# Nanobody substitutions against a DUF7344 domain-containing protein

The target is a DUF7344 domain-containing protein from Natrialbaceae.

Target sequence: MDHNDCNSDGSATEAECYFTNLEGSLSTDAILELLTHPYRRAILQYLIDASDETATIDGVTTHLVDRESRQSDDRSDRDRLEIAIIHIHLPMLSEKGIVEYDVRSREIRYRRHEGLEALLGCLRALDST

Starting nanobody (numbered sequentially, like the target): QVQLVESGGGLVQPGGSLRLSCAASGSISRYNLRGWYRQAPGKQRELVAHIAYRGIADYADSVKGRFTISRDNAKNTVYLQMNSLKPEDTAVYYCNEQYESPSGGDGSRWGTGESWGQGTQVTVSS

A model of the two together, with the target as the first chain:
């Protein structure tokens, strides 16, 4: 069976974590590399939940600040997190074709990938909140 | 861990030039952001310039047009060329690197690993 058959509708069956070879798809190792870092997982979940699969750097940064459960009145800490997102995490995602970042508009567009989303859903359950 | 060693600081007259170097050794990630921060006496440490793994550079407004950051990935070295120096540029200059951390975000700031150099003094005085 050769098709993109990963279901992300919230059903908790084994078929939701299964995916087949996708045309132009990432290798399994590439997907796992992208998903090893909790910040990249949080960025991806934020983008997946966005209604038009786009977000701003400010929105993503705010999301990660809130996830850290840090009360920060220090603008420098937020600025440094934004820098890490722009120059480390987004480039890793972009090099694999998962996001596009437009420096001028400061917008991030997610390029939907069913296999990655299925695995992320499984990993989110392991992170338990 | 990345170890950073700065060099090239010194005393220079206003209008002069200096070139700082920051050599990195140890475990070096291909996704890193290297930069220079500075701290004048009694002031907070502030960003001067940084350069991403792929060579994209950003500058603080106060140094745009006068400072140039560049990198030589073969030598794992980043340079800061400082021209048209002003007394206000007097500070200790610190090299910084942020990099993708093998342990993820736990125990690291910004979701990355981070390293600082020991600093090099730049003094601009007539």
């Amino acid at each position: 069976m050769d098709h993109n058959d990963c279901n992300s509708d919230g059903s908790a069956t084994e078929a939701e974590c299964y995916f087949t070879n996708l045309e132009g798809s990432l290798s399994t190792d590439a997907i796992l590399e992208l998903l090893t870092h909790p910040y990249r997982r949080a960025i991806l979940q934020y983008l997946i939940d966005a209604s038009d699969e786009t977000a701003t750097i400010d929105g993503v940064t705010t999301h990660l600040v809130d996830r850290e459960s840090r009360q920060s009145d220090d603008r420098s800490d937020r600025d440094r997190l934004e820098i890490a997102i722009i120059h480390i995490h987004l480039p890793m995602l972009s090099e694999k074709g998962i996001v596009e970042y437009d420096v001028r508009s400061r917008e991030i567009r997610y390029r939907r990938h069913e296999g990655l989303e299925a695995l992320l859903g499984c990993l989110r359950a392991l992170d338990s909140t | 861990q990345v170890q950073l060693v700065e060099s090239g600081g010194g005393l220079v007259q206003p209008g002069g030039s200096l070139r700082l170097s920051c050599a990195a050794s140890g475990s070096i990630s291909r996704y890193n952001l290297r930069g220079w921060y500075r701290q004048a006496p009694g002031k907070q440490r502030e960003l001067v310039a940084h350069i991403a793994y792929r060579g994209i550079a950003d500058y603080a407004d106060s140094v745009k047009g006068r400072f140039t950051i560049s990198r030589d990935n073969a030598k794992n070295t980043v340079y800061l060329q400082m021209n048209s120096l002003k007394p206000e540029d007097t500070a200790v200059y610190y090299c910084n690197e942020q990099y993708e951390s093998p342990s993820g975000g736990d125990g690291s700031r910004w979701g990355t690993g981070e390293s600082w150099g020991q600093g090099t003094q730049v003094t601009v005085s007539s």

Every structure and outcome below is a computed prediction, and none has been checked by experiment.

## Mutant 1

Does changing the binder's R to Q at position 54, G to N at position 104 and R to K at position 109 sacrifice predicted binding strength?

No, it stays about the same. Neither the starting design nor this mutant settles into a reliable pose, so these CDR2 and CDR3 substitutions have no contacts to compare. The starting design remains the running best.

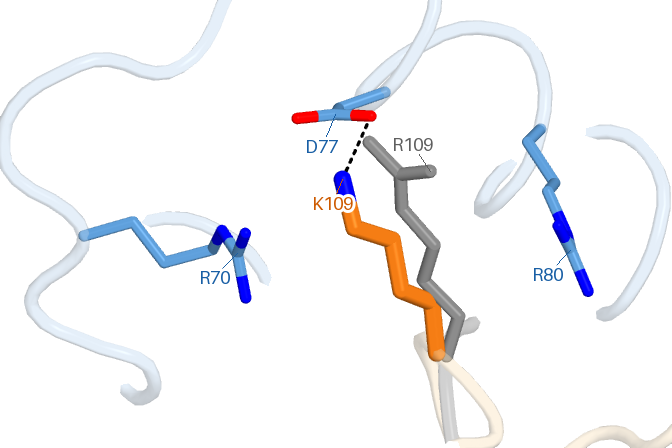
R to K at position 109 with target R70, D77 and R80; close-ups show old side chains gray, new ones orange and target residues blue. Each close-up shows one of several predicted models, with close polar atoms joined by dashes; the text goes by what most predictions agree on, which may be fewer bonds.

## Mutant 2

If we introduce A to I at position 52, should we expect the binder to improve?

No, expect a decline. This CDR2 side chain becomes larger and branched, which might crowd its surroundings, but with both poses uncertain, contacts cannot explain the loss. A52 stays.

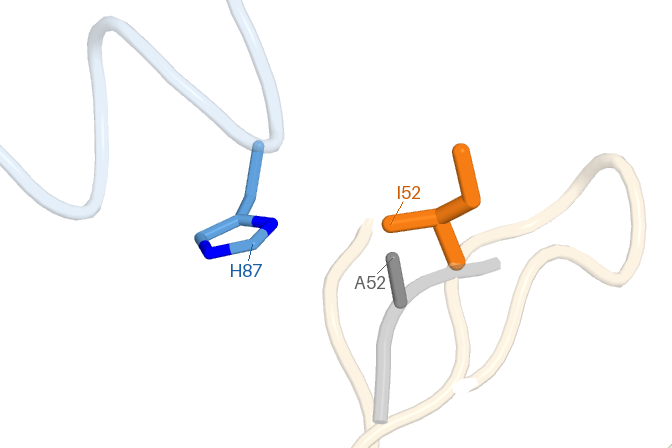
A to I at position 52, with target H87.

## Mutant 3

Is Y to I at position 31, together with W to Y at position 110, an upgrade?

Yes, a large predicted upgrade. A well-defined pose now appears. In CDR1, the binder's I31 packs against target I88, P91, M92 and E95, a mostly hydrophobic helical patch that should suit an aliphatic side chain. In CDR3, Y110 lies against target D77, R80 and L81 and hydrogen-bonds to D77. This mutant alone cannot divide the credit, and both substitutions enter the running best.

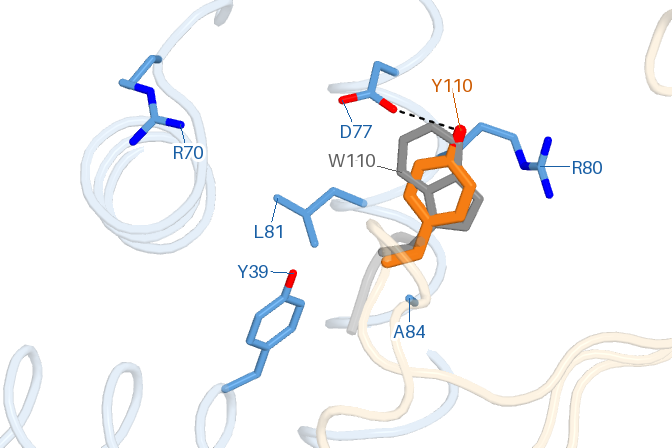
W to Y at position 110, with target Y39, R70, D77, R80, L81 and A84.

## Mutant 4

Is it true that I to S at position 31, Y to R at position 99 and G to V at position 104 would leave binding unaffected?

No, predicted binding drops sharply, and the pose becomes unreliable. In the running best, I31 covers the hydrophobic patch, Y99 grazes target I88, and the backbone of G104 hydrogen-bonds to target H37. Serine offers little nonpolar surface, arginine brings charge near I88, and valine restricts the loop. Any of these could be responsible, and none is kept.

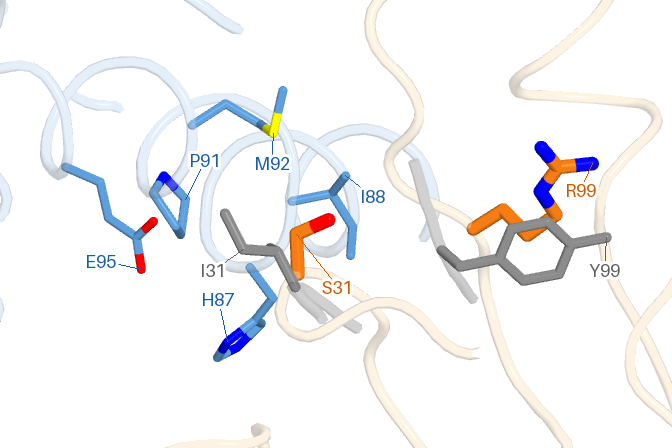
I to S at position 31 and Y to R at position 99, laid onto the earlier design's pose, with target H87, I88, P91, M92 and E95.

## Mutant 5

Will I to F at position 31, P to S at position 102 and G to S at position 104 let the binder engage the target more strongly?

No, the model has it engaging far less strongly, again without a dependable pose. Phenylalanine is hydrophobic, but its ring may fit the patch poorly. The binder's P102 only brushes target T36, yet replacing it and G104 could reshape the CDR3 stretch that bonds to target H37. The causes cannot be separated, and the running best stands.

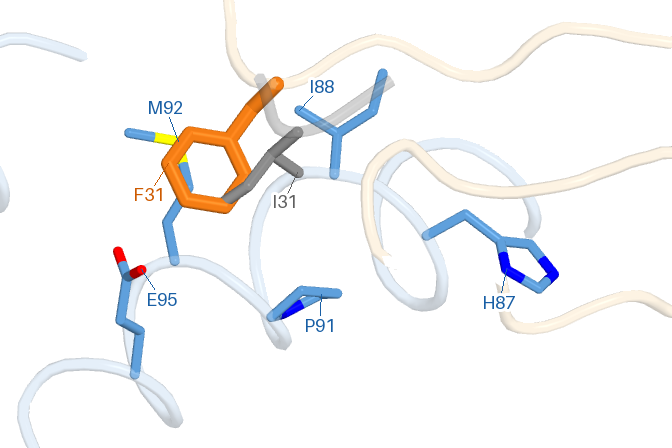
I to F at position 31, with target H87, I88, P91, M92 and E95.

## Mutant 6

Hypothetically, would E to D at position 100 make this binder worse at binding the target or better?

Better, by prediction. The binder's E100, in CDR3, forms a salt bridge with target R40 and packs against I88 and M92. D100 keeps the bridge and the M92 contact but leaves I88. The shorter acid may hold the same charge pair with less flexibility to lose, although no new contact accounts for the gain. D100 joins the running best.

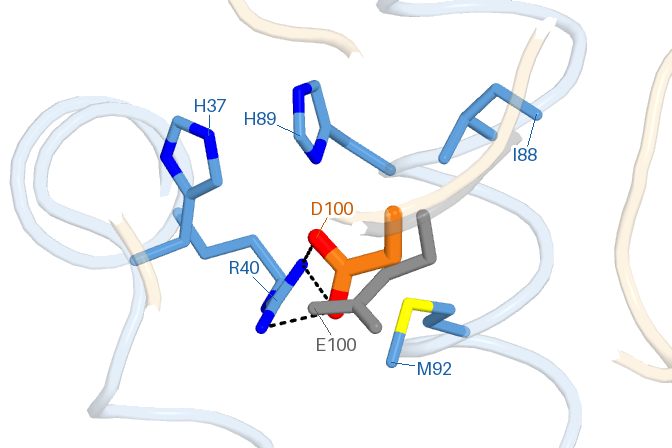
E to D at position 100, with target H37, R40, I88, H89 and M92.

## Mutant 7

Does I to W at position 31 sacrifice binding strength?

Yes, a great deal of predicted strength is lost. W31 still meets target P91, M92 and E95, but no longer I88. Binder L33 and P102 pick up contacts, while G111 loses its backbone hydrogen bond to target H89 and T112 leaves A84. As the only substitution, the large ring appears to fit badly enough to shift the interface. I31 stays.

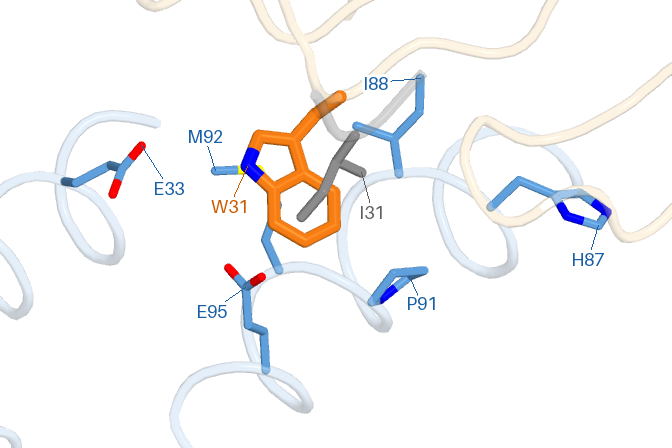
I to W at position 31, with target E33, H87, I88, P91, M92 and E95.

## Mutant 8

If we introduce Y to W at position 110, should we expect the binder to improve?

No, expect no meaningful change. W110 packs against target D77 and R80 as Y110 does, without the hydrogen bond to D77, so an aromatic face seems to matter more than the hydroxyl. Since this undoes half of mutant 3 at no clear cost, I31 probably supplied most of that gain. Y110 is retained.

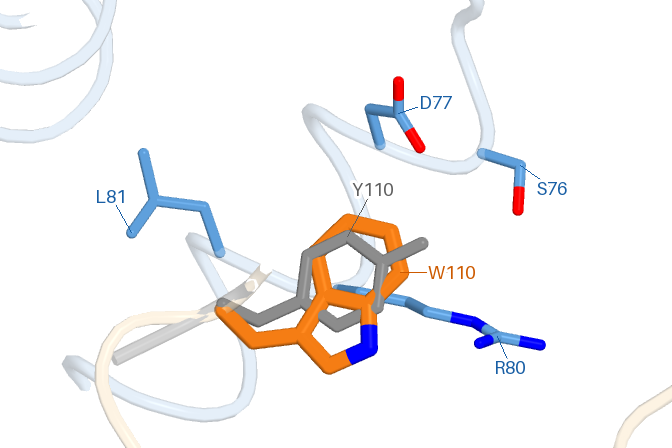
Y to W at position 110, with target S76, D77, R80 and L81.

## Mutant 9

Is H to V at position 50 an upgrade?

No, it is a large predicted downgrade. Both side chains pack against target I83 from CDR2. Elsewhere, binder L33 gains contacts with target I83 and I88 and binder Y37 with R80, while I31 leaves P91 and T112 leaves A84. These shifts do not clearly explain so large a loss; histidine's shape or polarity may help seat the binder. H50 stays.

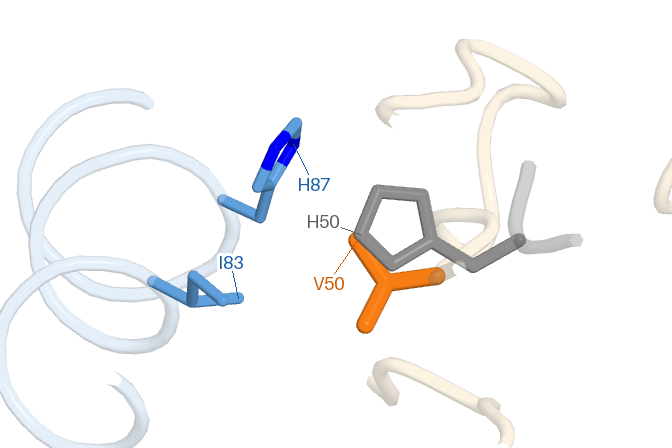
H to V at position 50, with target I83 and H87.

## Mutant 10

Is it true that A to G at position 52, S to N at position 108 and R to K at position 109 would leave binding unaffected?

No, predicted binding rises. The binder's R109 only skims target Y39, Q71 and D77, whereas K109 packs and forms a salt bridge with D77 and makes backbone hydrogen bonds to Y39 and R70. Position 52 still grazes target H87, and position 108 still has no lasting contact. Binder Y110 gains L81, though I31 loses I88 and R54 loses its salt bridge with E95.

Lysine is a plausible contributor, but it is not isolated, and it brought no gain in mutant 1, which lacked a reliable pose. All three substitutions enter the running best.

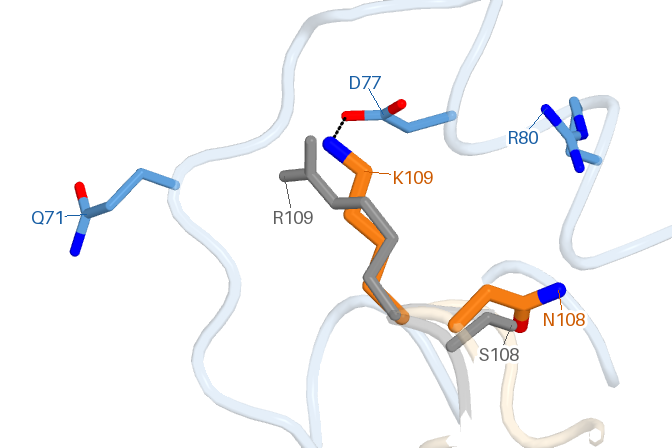
R to K at position 109 and S to N at position 108, with target Q71, D77 and R80.

## Mutant 11

Will I to Y at position 31 and Y to S at position 110 let the binder engage the target more strongly?

No, less strongly, the model predicts. Y31 keeps isoleucine's contacts with target P91, M92 and E95 and adds a hydrogen bond to E95. S110 retains only R80, giving up L81 and both the packing and the hydrogen bond at D77. The loss could come from removing the ring at 110, adding one at 31, or both. Neither substitution is kept.

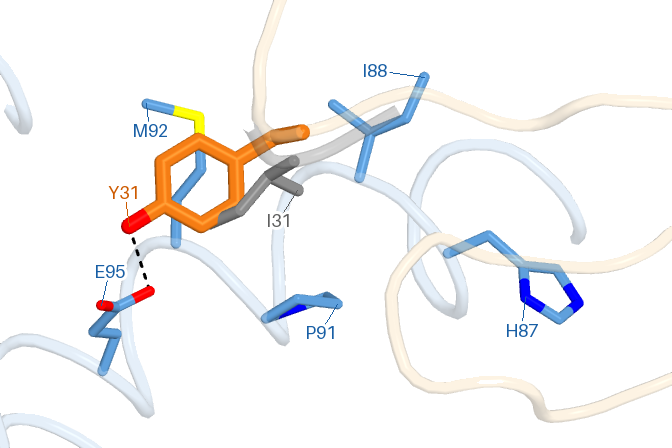
I to Y at position 31, with target H87, I88, P91, M92 and E95.

## Mutant 12

Hypothetically, would L to F at position 33, S to R at position 101 and G to R at position 105 make this binder worse or better?

Worse, in the prediction. In CDR1, L33 touches only target H87, while F33 also reaches I83, A84 and I88. In CDR3, R101 turns a glancing contact with target H37 into a backbone hydrogen bond, and R105, like the glycine, finds no steady partner. Binder K109 loses its backbone bond to target R70. Crowding or added positive charge may outweigh the new contacts, which do not themselves explain the decline. The running best is unchanged.

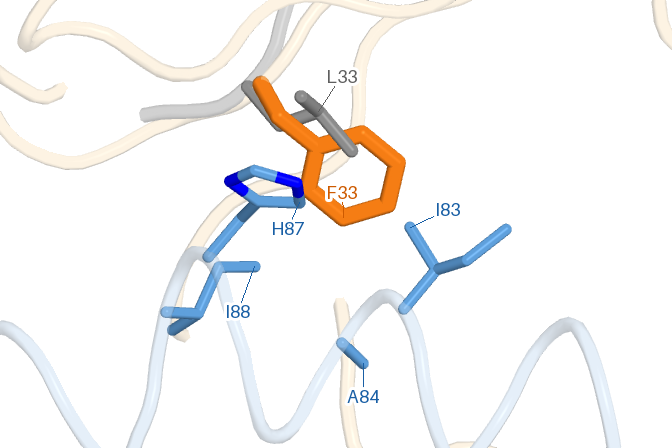
L to F at position 33, with target I83, A84, H87 and I88.

## Mutant 13

Does combining L to V at position 33, Q to L at position 98 and G to Y at position 107 sacrifice binding strength?

No, predicted strength improves. V33 extends leucine's contact with target H87 to I83 and I88, perhaps because a compact side chain lets the helix sit closer. L98, in CDR3, touches the target only lightly, as glutamine did. Y107 packs against target H37, P38 and Y39, where glycine had no stable contact. Binder I31 also regains I88, and framework Y37 hydrogen-bonds to target R80. The credit cannot be assigned to one substitution, and all three enter the running best.

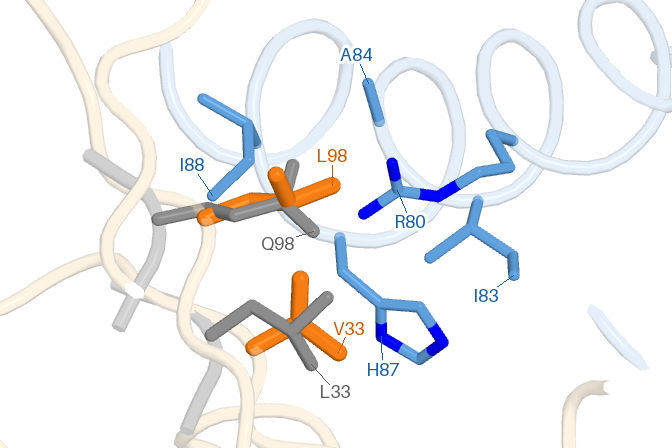
L to V at position 33 and Q to L at position 98, with target R80, I83, A84, H87 and I88.

## Mutant 14

If we introduce R to I at position 30, N to S at position 32 and Y to V at position 107, should we expect the binder to improve?

No, expect a steep decline. In CDR1, I30 cannot replace the salt bridge from R30 to target E95, while S32 brushes H87 and I88 much as asparagine does. V107 loses the tyrosine's hold on target H37, P38 and Y39. The missing charge pair and ring are the likeliest causes, in unknown proportion. The running best stands.

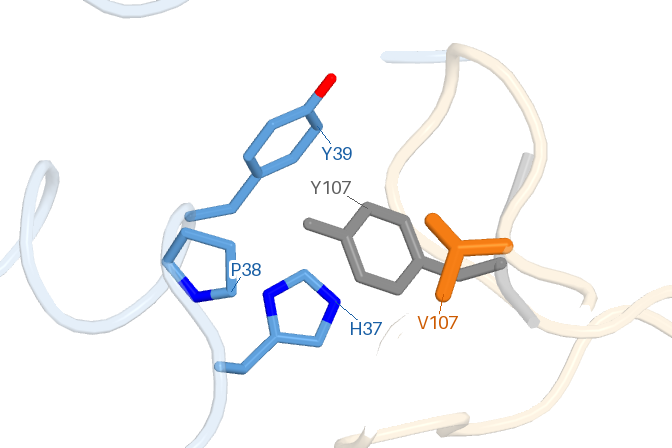
Y to V at position 107, with target H37, P38 and Y39.

## Mutant 15

Is Y to F at position 53, together with I to L at position 56, an upgrade?

No, it is more of a predicted sidegrade. In CDR2, F53 keeps the packing on target P91 but lacks the hydroxyl that bonds to E95. L56 meets target H87 and V103 just as isoleucine does. Binder R54 trades its hydrogen bond to target Y101 for a salt bridge with E95, which may compensate. Y53 and I56 remain.

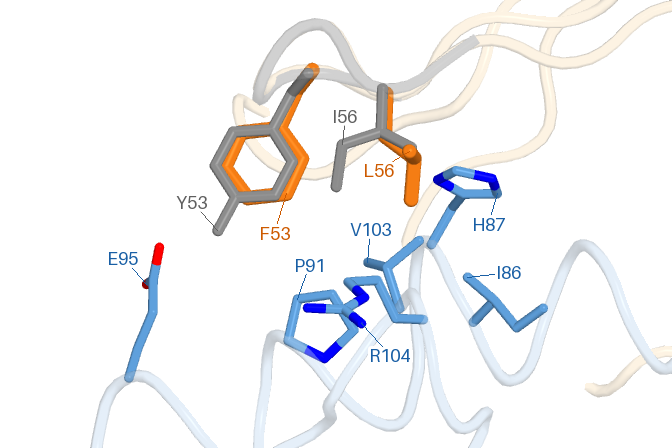
Y to F at position 53 and I to L at position 56, with target I86, H87, P91, E95, V103 and R104.

## Mutant 16

Is it true that D to R at position 100 would leave binding unaffected?

No, predicted binding drops. R100 still packs against target M92 but exchanges the salt bridge with R40 for one with target E33. Binder Y37 and N96 lose their hydrogen bonds to R80, and R54 loses its bond to Y101. A positive charge near R40 probably unsettles the interface more than the new bridge helps. D100 stays.

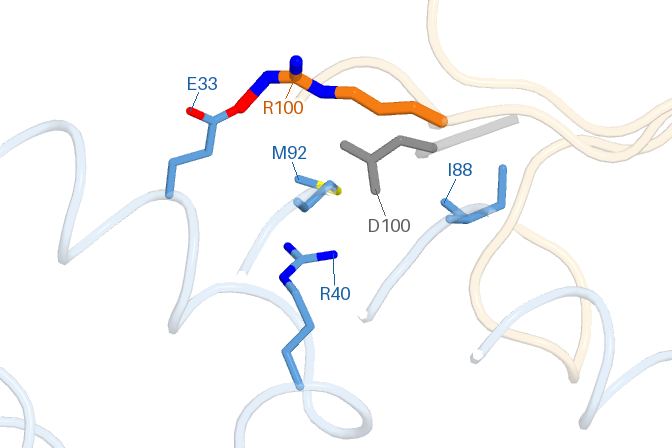
D to R at position 100, with target E33, R40, I88 and M92.

## Mutant 17

Will Y to K at position 107, K to H at position 109 and Y to R at position 110 let the binder engage the target more strongly?

No, the modelled engagement is far weaker. K107 loses the packing on target H37, P38 and Y39, and H109 loses the D77 salt bridge; neither keeps a steady contact. R110 leaves target D77, R80, L81 and H89 to pack and make a backbone hydrogen bond at Y39. Binder R30 also loses its bridge to E95. Together, the substitutions seem to strip CDR3 of its anchors, and none is kept.

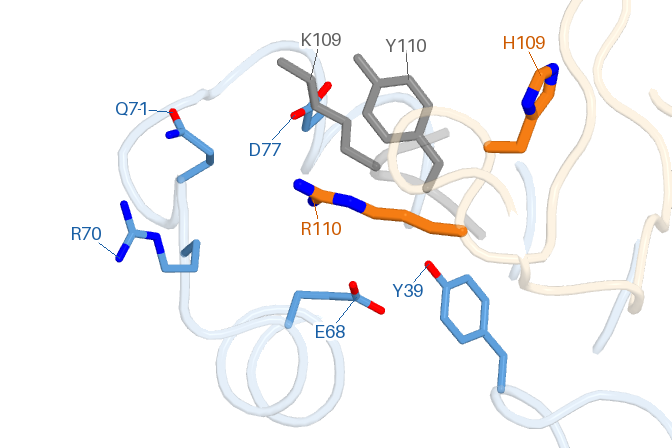
Y to R at position 110 and K to H at position 109, with the old binder laid onto the new pose and target Y39, E68, R70, Q71 and D77.

## The overall best design

Mutant 13, which also carries the substitutions of mutants 3, 6 and 10, is predicted to bind far better than the starting design, with a confidently modelled interface.

Its sequence: QVQLVESGGGLVQPGGSLRLSCAASGSISRINVRGWYRQAPGKQRELVAHIGYRGIADYADSVKGRFTISRDNAKNTVYLQMNSLKPEDTAVYYCNELYDSPSGGDYNKYGTGESWGQGTQVTVSS

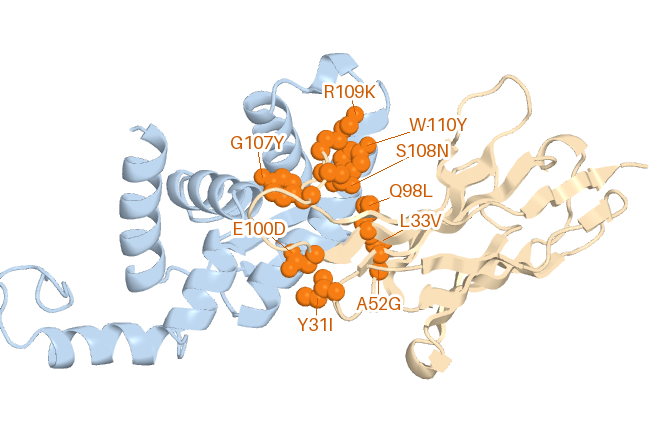
The whole final complex, with the target pale blue, the binder pale orange and side chains that differ from the start as orange spheres.

## What this target wants from a binder

The predictions favor compact aliphatic side chains against the target helix bearing I83, H87, I88 and M92: isoleucine at binder position 31 and, less certainly, valine at 33. They also favor histidine at 50, which in the best design packs on target I83 and H87 and hydrogen-bonds to H87.

Around this core, they favor complementary charges: a short acid at binder position 100 for target R40, with support from combined substitutions for R30 opposite E95 and K109 opposite D77. Binder Y37, N96 and E114 supply polar partners for target R80, though they were never varied. Aromatic rings appear useful at 107, against target H37, P38 and Y39, and at 110, where tyrosine and tryptophan serve about equally. Positions 53 and 56 tolerate a conservative pair of substitutions.

The predictions argue most directly against tryptophan at 31, valine at 50, arginine at 100 and, in the starting design, isoleucine at 52. Mutants that replace I31 with other residues or remove the ring at 107 or 110 also fare worse, although other substitutions may share the blame.